The binder covers a mixed surface on a DUF4279 domain-containing protein from Streptomyces. Strands bearing small polar side chains lie among helices and loops, and the loops offer exposed backbone, acidic groups and tyrosine rings. The binder is a 71-residue miniprotein with two helices.

Target sequence: MGTAMRSNGRMREILWATDVGELNDQDAPPLFREVAGQGWSVTASGGRVLTGLRSETPGAYVDRLAEETTVNGRGMTDYDLPAAPHERTPLLVRRCLAYVCACLRKAQEEFGDTEVRAYVSLSFADTDEGLLTSNITFCTPLPDVRPYIADLEAVTYSAVAEISVEDCSAWSSPQC

Starting binder sequence: LSPEEKARIEKRQKELRGIIAKFRPVLRELKRQIKEAADAGDEKRIKEVLDIYSKTQAAYNQVVFARANAR

Predicted complex (target, then binder):
């Protein structure tokens, strides 16, 4: 492995406690598998976006990073997950990572692109109910533009990770 | 920090907290609708509401990140 995966302390604790082992593409919900299977396209401004997430109405964005993170953003399906944290967290993590890695592998296959990064966040931000939820987006970091998350260690309200296609090999099954 | 900078940060934080607070009941209602559709076995409705929920969560997350970055 080249560069270690970037994450904050909360995410590292979650991943340590979670048996992420052999991820299966089927761990991602069907709608997310559809998005991954539809793959990527390049916008007029040069942005790499998931084809299944594009809108017919073009947005106006301040830069390519804003376009990519906005278009590619999605909350993970969680309505059918258990409420108990010890049951919910591993299932939610597996869903997120399976989706992320399917999308990142597709970018590599379609464009030879290993520079796209996924950003996964896990938080309780949406509820007094205390249920863990998640959000995922993708962008390609630009050397002269402020990164999407400048300092992952400074994020205290959620668990966050920046994931590359290389990071996905840690969770791969040889059969994938 | 100058008083002017502190005031700007506080105003931005208050604005973002207000937006965040508006997302919460929307997300809660969407979860309720998904559960209702799932209980009814209404696959078309499940897909429709899940799409809206997923996009709403993404918009919410961007506001949460903006608030964290406004410090």
């Amino acid at each position: 492995m080249g560069t270690a995966m970037r994450s904050n302390g909360r995410m590292r604790e979650i991943l340590w406690a979670t048996d992420v082992g052999e991820l299966n593409d089927q761990d991602a919900p069907p709608l997310f598998r559809e998005v991954a299977g539809q793959g990527w396209s390049v916008t007029a401004s040069g942005g790499r976006v998931l084809t299944g997430l594009r809108s017919e109405t073009p947005g106006a964005y301040v830069d390519r990073l804003a376009e990519e993170t906005t278009v590619n953003g999605r909350g993970m399906t969680d309505y059918d997950l258990p409420a108990a944290p010890h049951e919910r967290t591993p299932l939610l993590v597996r869903r997120c990572l399976a989706y992320v890695c399917a999308c990142l592998r597709k970018a590599q296959e379609e464009f030879g692109d290993t520079e796209v990064r996924a950003y996964v966040s896990l938080s309780f931000a949406d509820t007094d109910e205390g249920l863990l939820t998640s959000n995922i987006t993708f962008c390609t970091p630009l050397p002269d533009v402020r990164p999407y998350i400048a300092d992952l260690e400074a994020v205290t309200y959620s668990a966050v990770a920046e994931i590359s296609v290389e990071d996905c090999s840690a969770w791969s099954s040889p059969q994938c | 920090l100058s008083p002017e900078e502190k005031a700007r940060i506080e105003k931005r934080q208050k604005e973002l907290r207000g937006i965040i607070a508006k997302f919460r009941p929307v997300l809660r209602e969407l979860k309720r609708q998904i559960k209702e559709a799932a209980d009814a076995g209404d696959e078309k409705r499940i897909k429709e509401v899940l799409d809206i929920y997923s996009k709403t969560q993404a918009a919410y997350n961007q506001v949460v990140f903006a608030r964290a970055n406004a410090r």

Each mutant is compared with the parent sequence, the best binder up to that point. All structures, and all gains, losses and neutral effects, are computed rather than measured.

## Positions 58, 65 and 68

Changing alanine 58 to leucine, phenylalanine 65 to histidine and alanine 68 to methionine lowers predicted affinity. In the parent sequence, Ala58 rests against target Gly73 and Arg74, Phe65 against target Tyr148, Ile149, Tyr157 and Val160, and Ala68 against target Tyr157. Crowding or added polarity may be responsible, but the mutant cannot be placed reliably, and it is set aside.

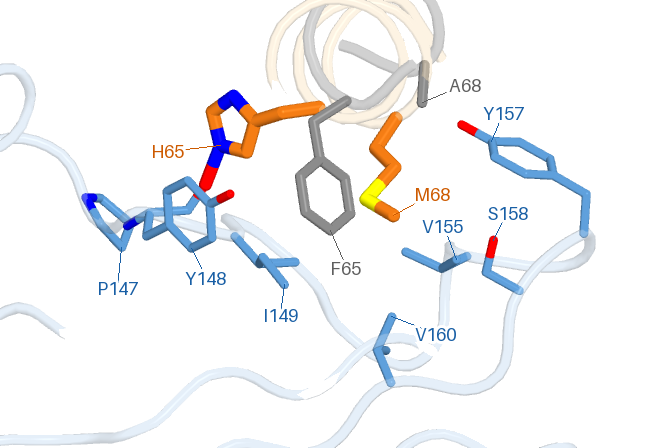
Phenylalanine 65 to histidine and alanine 68 to methionine near target Tyr148 and Tyr157, with old side chains gray, new ones orange and target residues blue. Here and below, any dashes link polar atoms that lie close in one sampled model; only those that persist from model to model count as bonds in the text.

## Position 62

Mutating glutamine 62 to leucine is expected to hurt, so glutamine stays. Its amide hydrogen-bonds to the backbone of target Thr69. A leucine side chain cannot do this, which is a plausible explanation, although the mutant's binding geometry is uncertain.

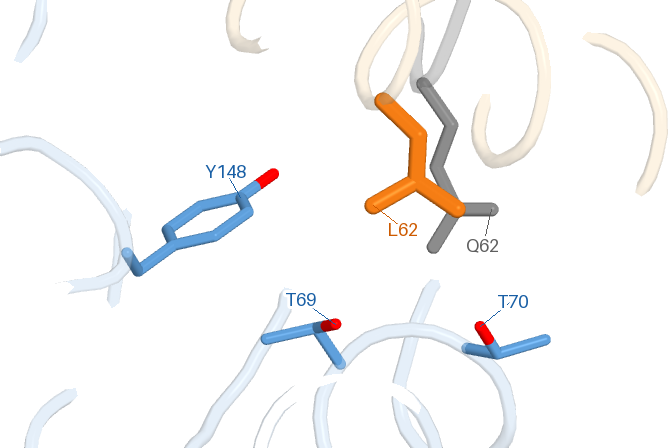
Glutamine 62 to leucine beside target Thr69, Thr70 and Tyr148.

## Positions 27 and 28

With leucine 27 to lysine and arginine 28 to tyrosine, the mutant ranks far worse and is dropped. On the binder's first helix, Leu27 grazes target Asp126 and Arg28 forms a salt bridge with target Glu129. No dependable complex emerges, so losing the charge pair and replacing a hydrophobic side chain both remain possible causes.

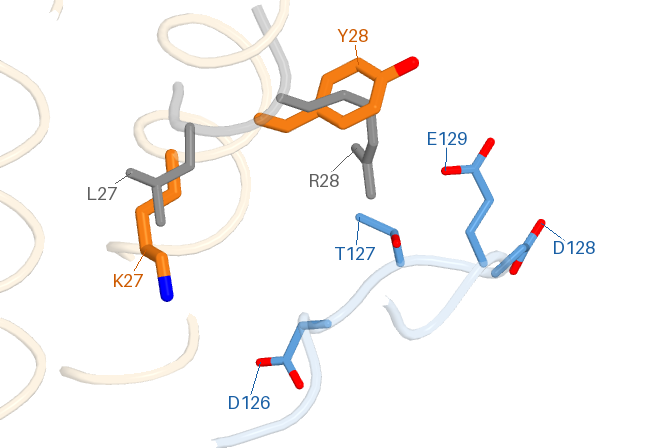
Leucine 27 to lysine and arginine 28 to tyrosine near target Asp126 and Glu129.

## Position 71

Changing arginine 71 to isoleucine leaves predicted affinity about the same. Neither side chain holds a lasting target contact from the binder's tip, which probably explains the indifference. Binder Phe65 picks up a contact with target Ser121, but the parent sequence stands.

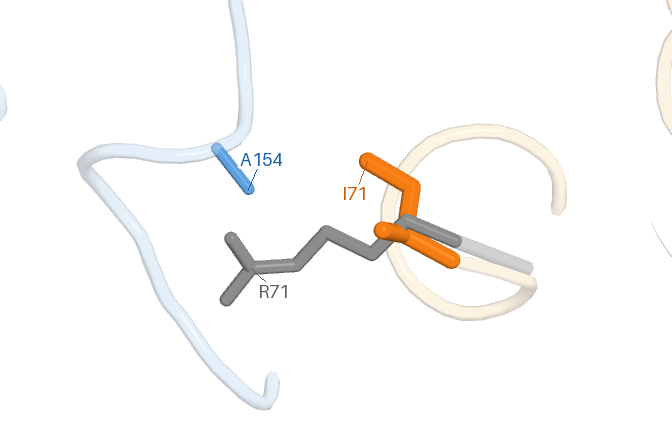
Arginine 71 to isoleucine near target Ala154, with the old binder superimposed on the new pose.

## Position 69

The asparagine 69 to isoleucine mutant is predicted to bind more weakly and is not kept. Binder Asn69 only brushes target Arg146 and Tyr148, and the mutant's placement is unresolved, so the contacts do not explain the loss.

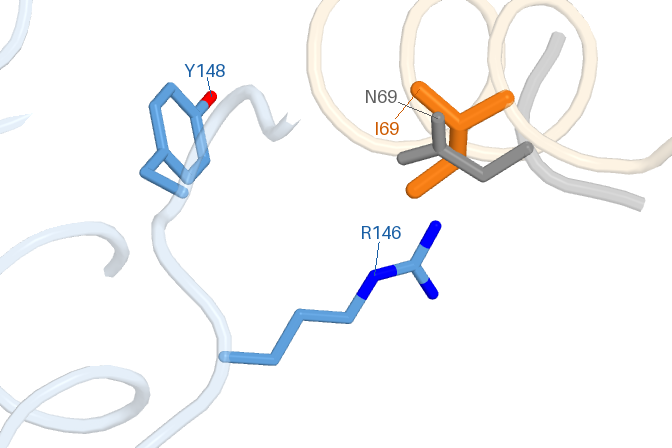
Asparagine 69 to isoleucine near target Arg146 and Tyr148, with the mutant overlaid on the earlier pose.

## Positions 34 and 65

Combining isoleucine 34 to valine with phenylalanine 65 to proline makes predicted affinity far lower, and both are discarded. Binder Ile34 lies against target Tyr79, and binder Phe65 against the hydrophobic patch around target Tyr148. Proline lacks a backbone amide hydrogen and may distort the second helix, though there is no trustworthy complex and the two effects cannot be separated.

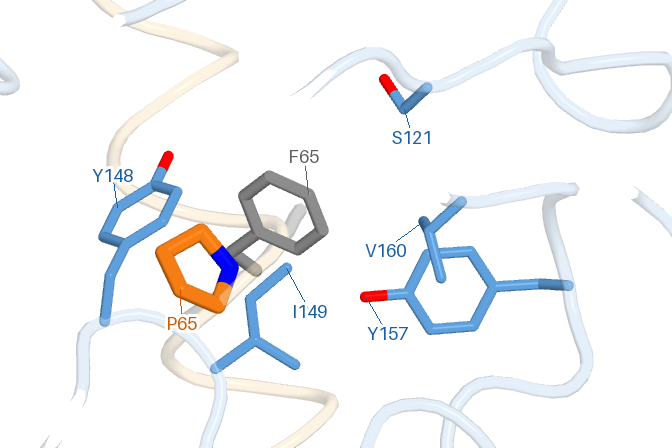
Phenylalanine 65 to proline near target Tyr148, Ile149 and Tyr157.

## Positions 50 and 60

With leucine 50 to valine and tyrosine 60 to phenylalanine, the mutant ranks about level with the parent sequence, which is retained. The shorter Val50 keeps target Tyr79 but loses Thr77, while binder position 60 goes from no stable contact to skimming target Asp126. Elsewhere, binder Asn69 gains a hydrogen bond to the backbone of target Ala150 and binder Lys47 leaves target Leu31, so small changes may cancel.

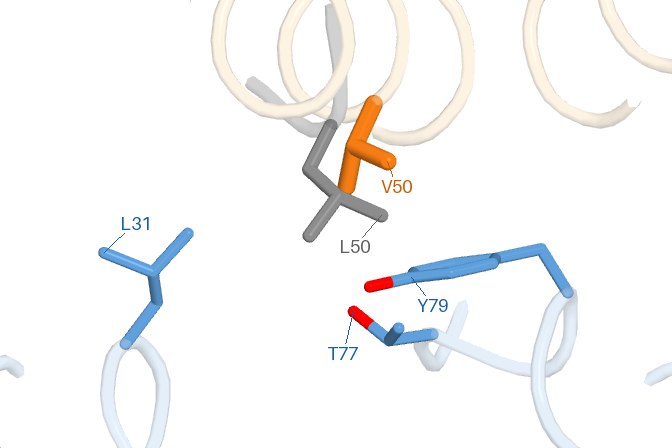
Leucine 50 to valine beside target Leu31, Thr77 and Tyr79.

## Positions 28, 34 and 65

Together, arginine 28 to tyrosine, isoleucine 34 to asparagine and phenylalanine 65 to aspartate are expected to hurt greatly, and none is kept. They remove the salt-bridge partner of target Glu129 and put polar groups where hydrophobic ones meet target Tyr79 and Tyr148. Burying aspartate is usually costly, but without a credible bound model its share is conjecture.

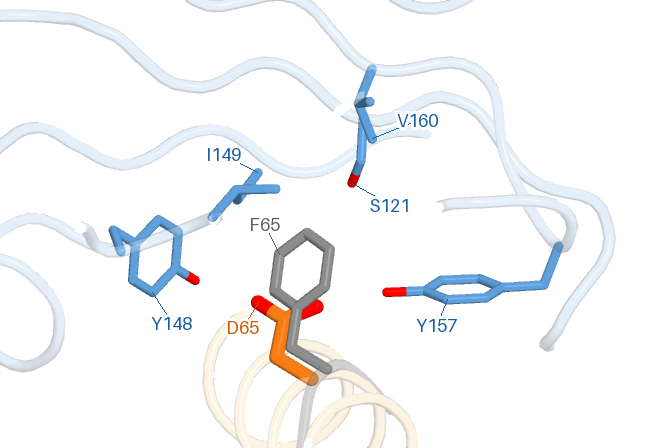
Phenylalanine 65 to aspartate near target Tyr148, Ile149 and Val160, with the mutant overlaid on the earlier pose.

## Position 46

Mutating isoleucine 46 to tyrosine gives lower predicted affinity, so isoleucine remains. It sits just within reach of target Tyr79. A bulky ring may fit poorly there, but the mutant's arrangement is too uncertain to tell.

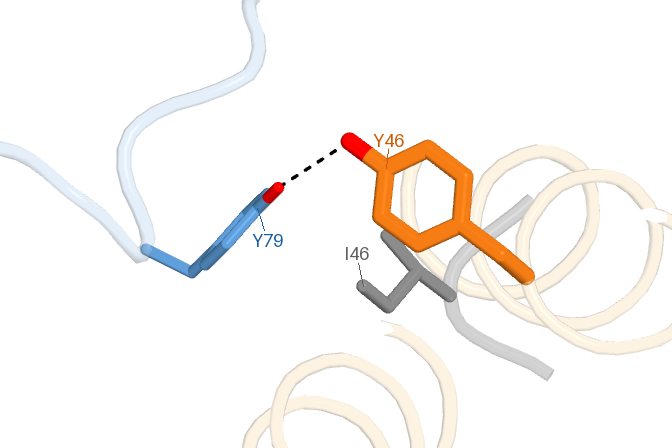
Isoleucine 46 to tyrosine beside target Tyr79.

## Position 65

The phenylalanine 65 to valine mutant is predicted to bind more tightly and becomes the parent sequence. Valine keeps the contact with target Tyr148 while giving up Ile149, Tyr157 and Val160, and binder Asn69 gains a hydrogen bond to the backbone of target Ala150. A compact hydrophobic group may let this end of the helix settle better, without the polarity of histidine or aspartate or the backbone strain of proline.

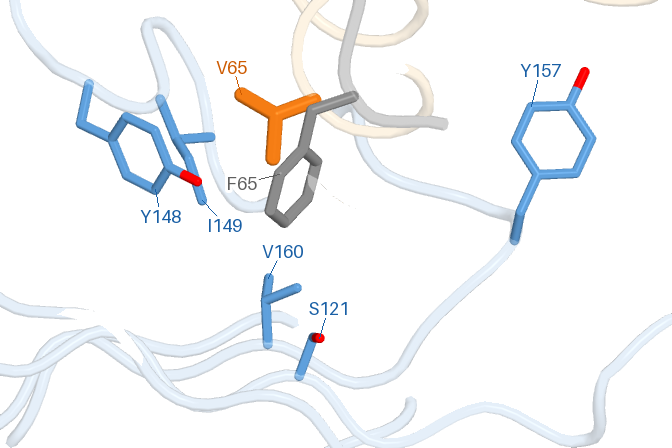
Phenylalanine 65 to valine near target Tyr148, Ile149, Tyr157 and Val160.

## Positions 57, 62 and 71

A mutant carrying glutamine 57 to arginine, glutamine 62 to valine and arginine 71 to phenylalanine ranks worse and is set aside. Binder Arg57 keeps target Gly75 and adds contacts that include a salt bridge with target Asp126 and a hydrogen bond to target Thr133. However, binder Val62 loses the bond to target Thr69, and position 71 stays unengaged. The loss at 62 may outweigh the gains, consistent with the leucine result, but arginine could also be a poor fit.

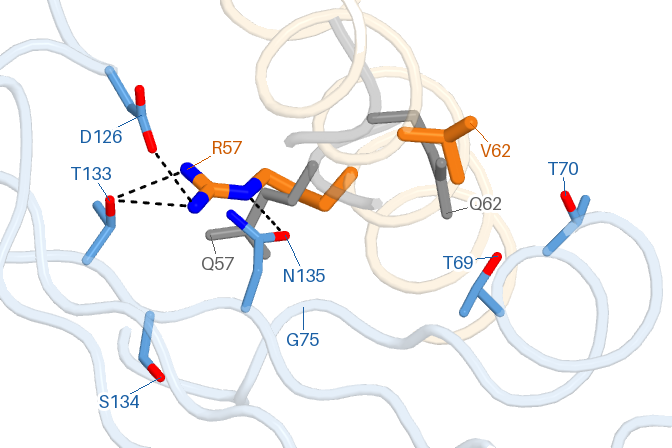
Glutamine 57 to arginine and glutamine 62 to valine near target Thr69, Asp126 and Thr133.

## Positions 54 and 57

After serine 54 to methionine and glutamine 57 to valine, predicted affinity is far higher, and both enter the parent sequence. Binder Met54 gives up serine's side-chain hydrogen bond to target Gly75 but preserves the bond between their backbones, and it nestles against target Phe32, Arg74 and Thr77. Binder Val57 keeps target Gly75 and adds Thr133 and Asn135. Broader nonpolar packing probably accounts for the pair's benefit, perhaps aided by a new salt bridge from binder Lys31 to target Asp78.

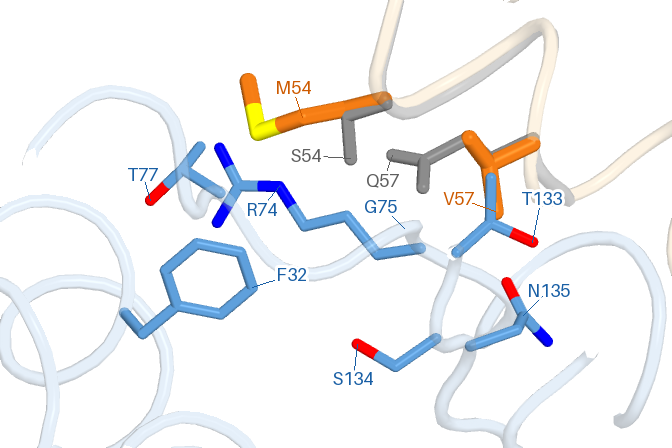
Serine 54 to methionine and glutamine 57 to valine near target Phe32, Gly75 and Thr133.

## Positions 54 and 57 again

Changing methionine 54 to leucine and valine 57 to glutamine is expected to hurt, so the parent sequence holds. Binder Leu54 packs much like methionine, exchanging target Thr77 for Met76. Binder Gln57 hydrogen-bonds to target Thr133 and the Met76 backbone but loses valine's packing against the strand. New hydrogen bonds may not repay the cost of shedding water, although either mutation could cause the decline.

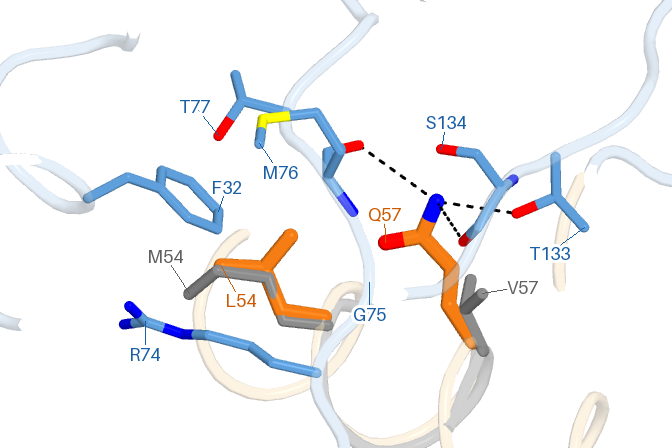
Methionine 54 to leucine and valine 57 to glutamine near target Phe32, Met76 and Thr133.

## Positions 38 and 67

Alanine 38 to phenylalanine with arginine 67 to isoleucine is predicted to be roughly neutral, and neither is carried forward. Binder Phe38 adds target Asp80 to the existing Tyr79 contact, while binder Ile67 leans on target Tyr157 as arginine does. Backbone hydrogen bonds from binder Val64 and Ala68 to target Tyr157 disappear, possibly offsetting the extra packing.

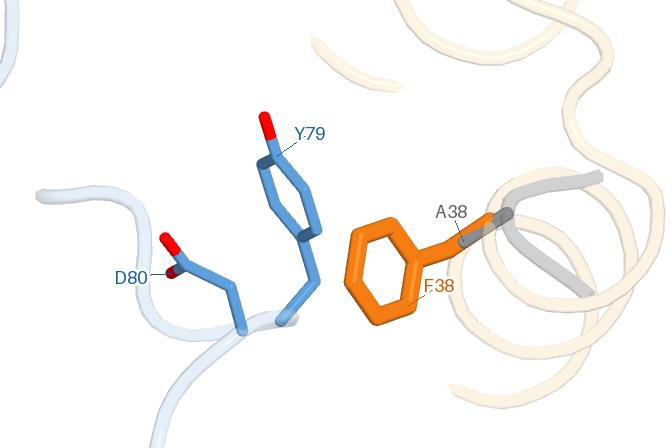
Alanine 38 to phenylalanine beside target Tyr79 and Asp80.

## Positions 61, 64 and 67

With asparagine 61 to phenylalanine, valine 64 to isoleucine and arginine 67 to leucine, the mutant ranks better and becomes the parent sequence. Binder Phe61 trades hydrogen bonds to target Ser121 and Tyr148 for packing against Ser121, and still touches target Asn135. Binder Ile64 meets target Tyr157 more lightly than valine does, but binder Leu67 maintains contact with that ring, joined by binder Ile20 and Arg24. Greater hydrophobic coverage may explain the gain, which belongs to the set as a whole.

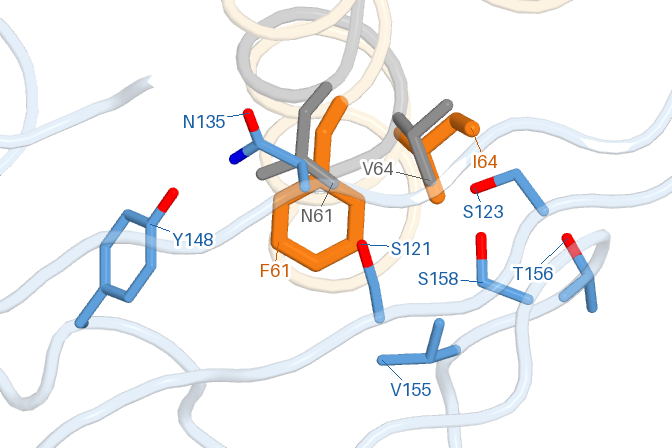
Asparagine 61 to phenylalanine and valine 64 to isoleucine near target Ser121, Ser123 and Asn135.

## Position 54

Mutating methionine 54 to tyrosine leaves predicted affinity essentially unchanged, and methionine stays. Tyrosine preserves the backbone bond to target Gly75 and packing against target Phe32, Arg74 and Thr77. It loses packing with target Leu31 and Gly75 but hydrogen-bonds to Thr77, suggesting that the site accepts different large side chains.

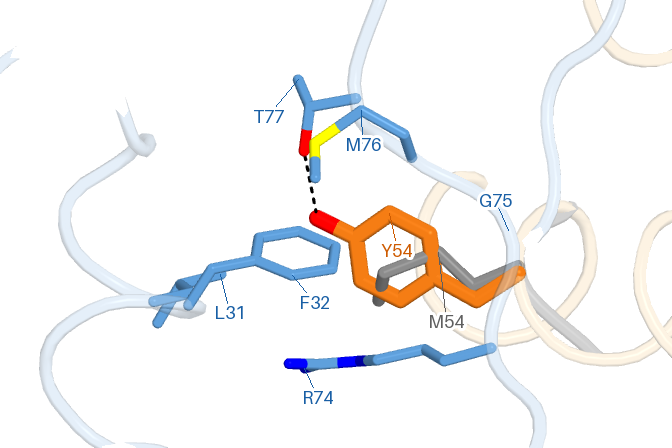
Methionine 54 to tyrosine near target Leu31, Phe32 and Thr77.

## What the predictions favor

The best design ranks far better than the start and carries serine 54 to methionine, glutamine 57 to valine, asparagine 61 to phenylalanine, valine 64 to isoleucine, phenylalanine 65 to valine and arginine 67 to leucine.

Final binder sequence: LSPEEKARIEKRQKELRGIIAKFRPVLRELKRQIKEAADAGDEKRIKEVLDIYMKTVAAYFQVIVALANAR

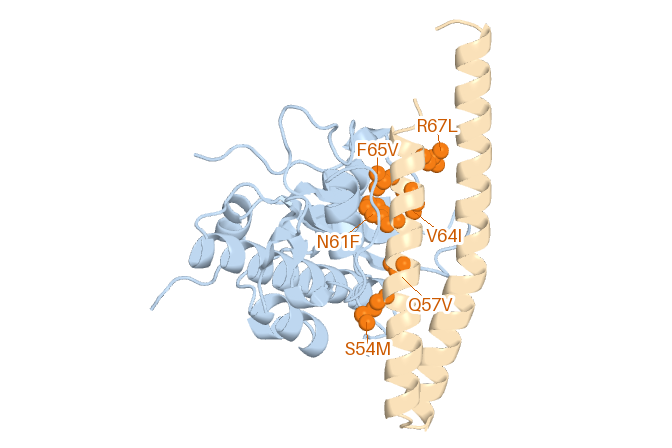
The final complex, with the target pale blue, the binder pale orange and side chains that differ from the start as orange spheres.

The predictions favor a largely hydrophobic face on the binder's second helix. Position 54 suits methionine or tyrosine near target Phe32, with its backbone bonded to target Gly75. Valine at 57 and phenylalanine at 61 cover the target's strands, and leucine at 67 meets target Tyr157, though these choices are supported only in combinations. At 65, valine is preferred to phenylalanine against target Tyr148.

The predictions also favor keeping selected polar residues: binder Gln62 and Asn69 bond to the target backbone, and binder Lys31 pairs with target Asp78. Binder Ile34, Ile46 and Leu50 supply aliphatic packing around target Tyr79. Changes to avoid are aliphatic replacements at 62 or 69, tyrosine at 46 and, on evidence from combined mutations only, polar residues or proline at 65 and replacement of binder Leu27 and Arg28.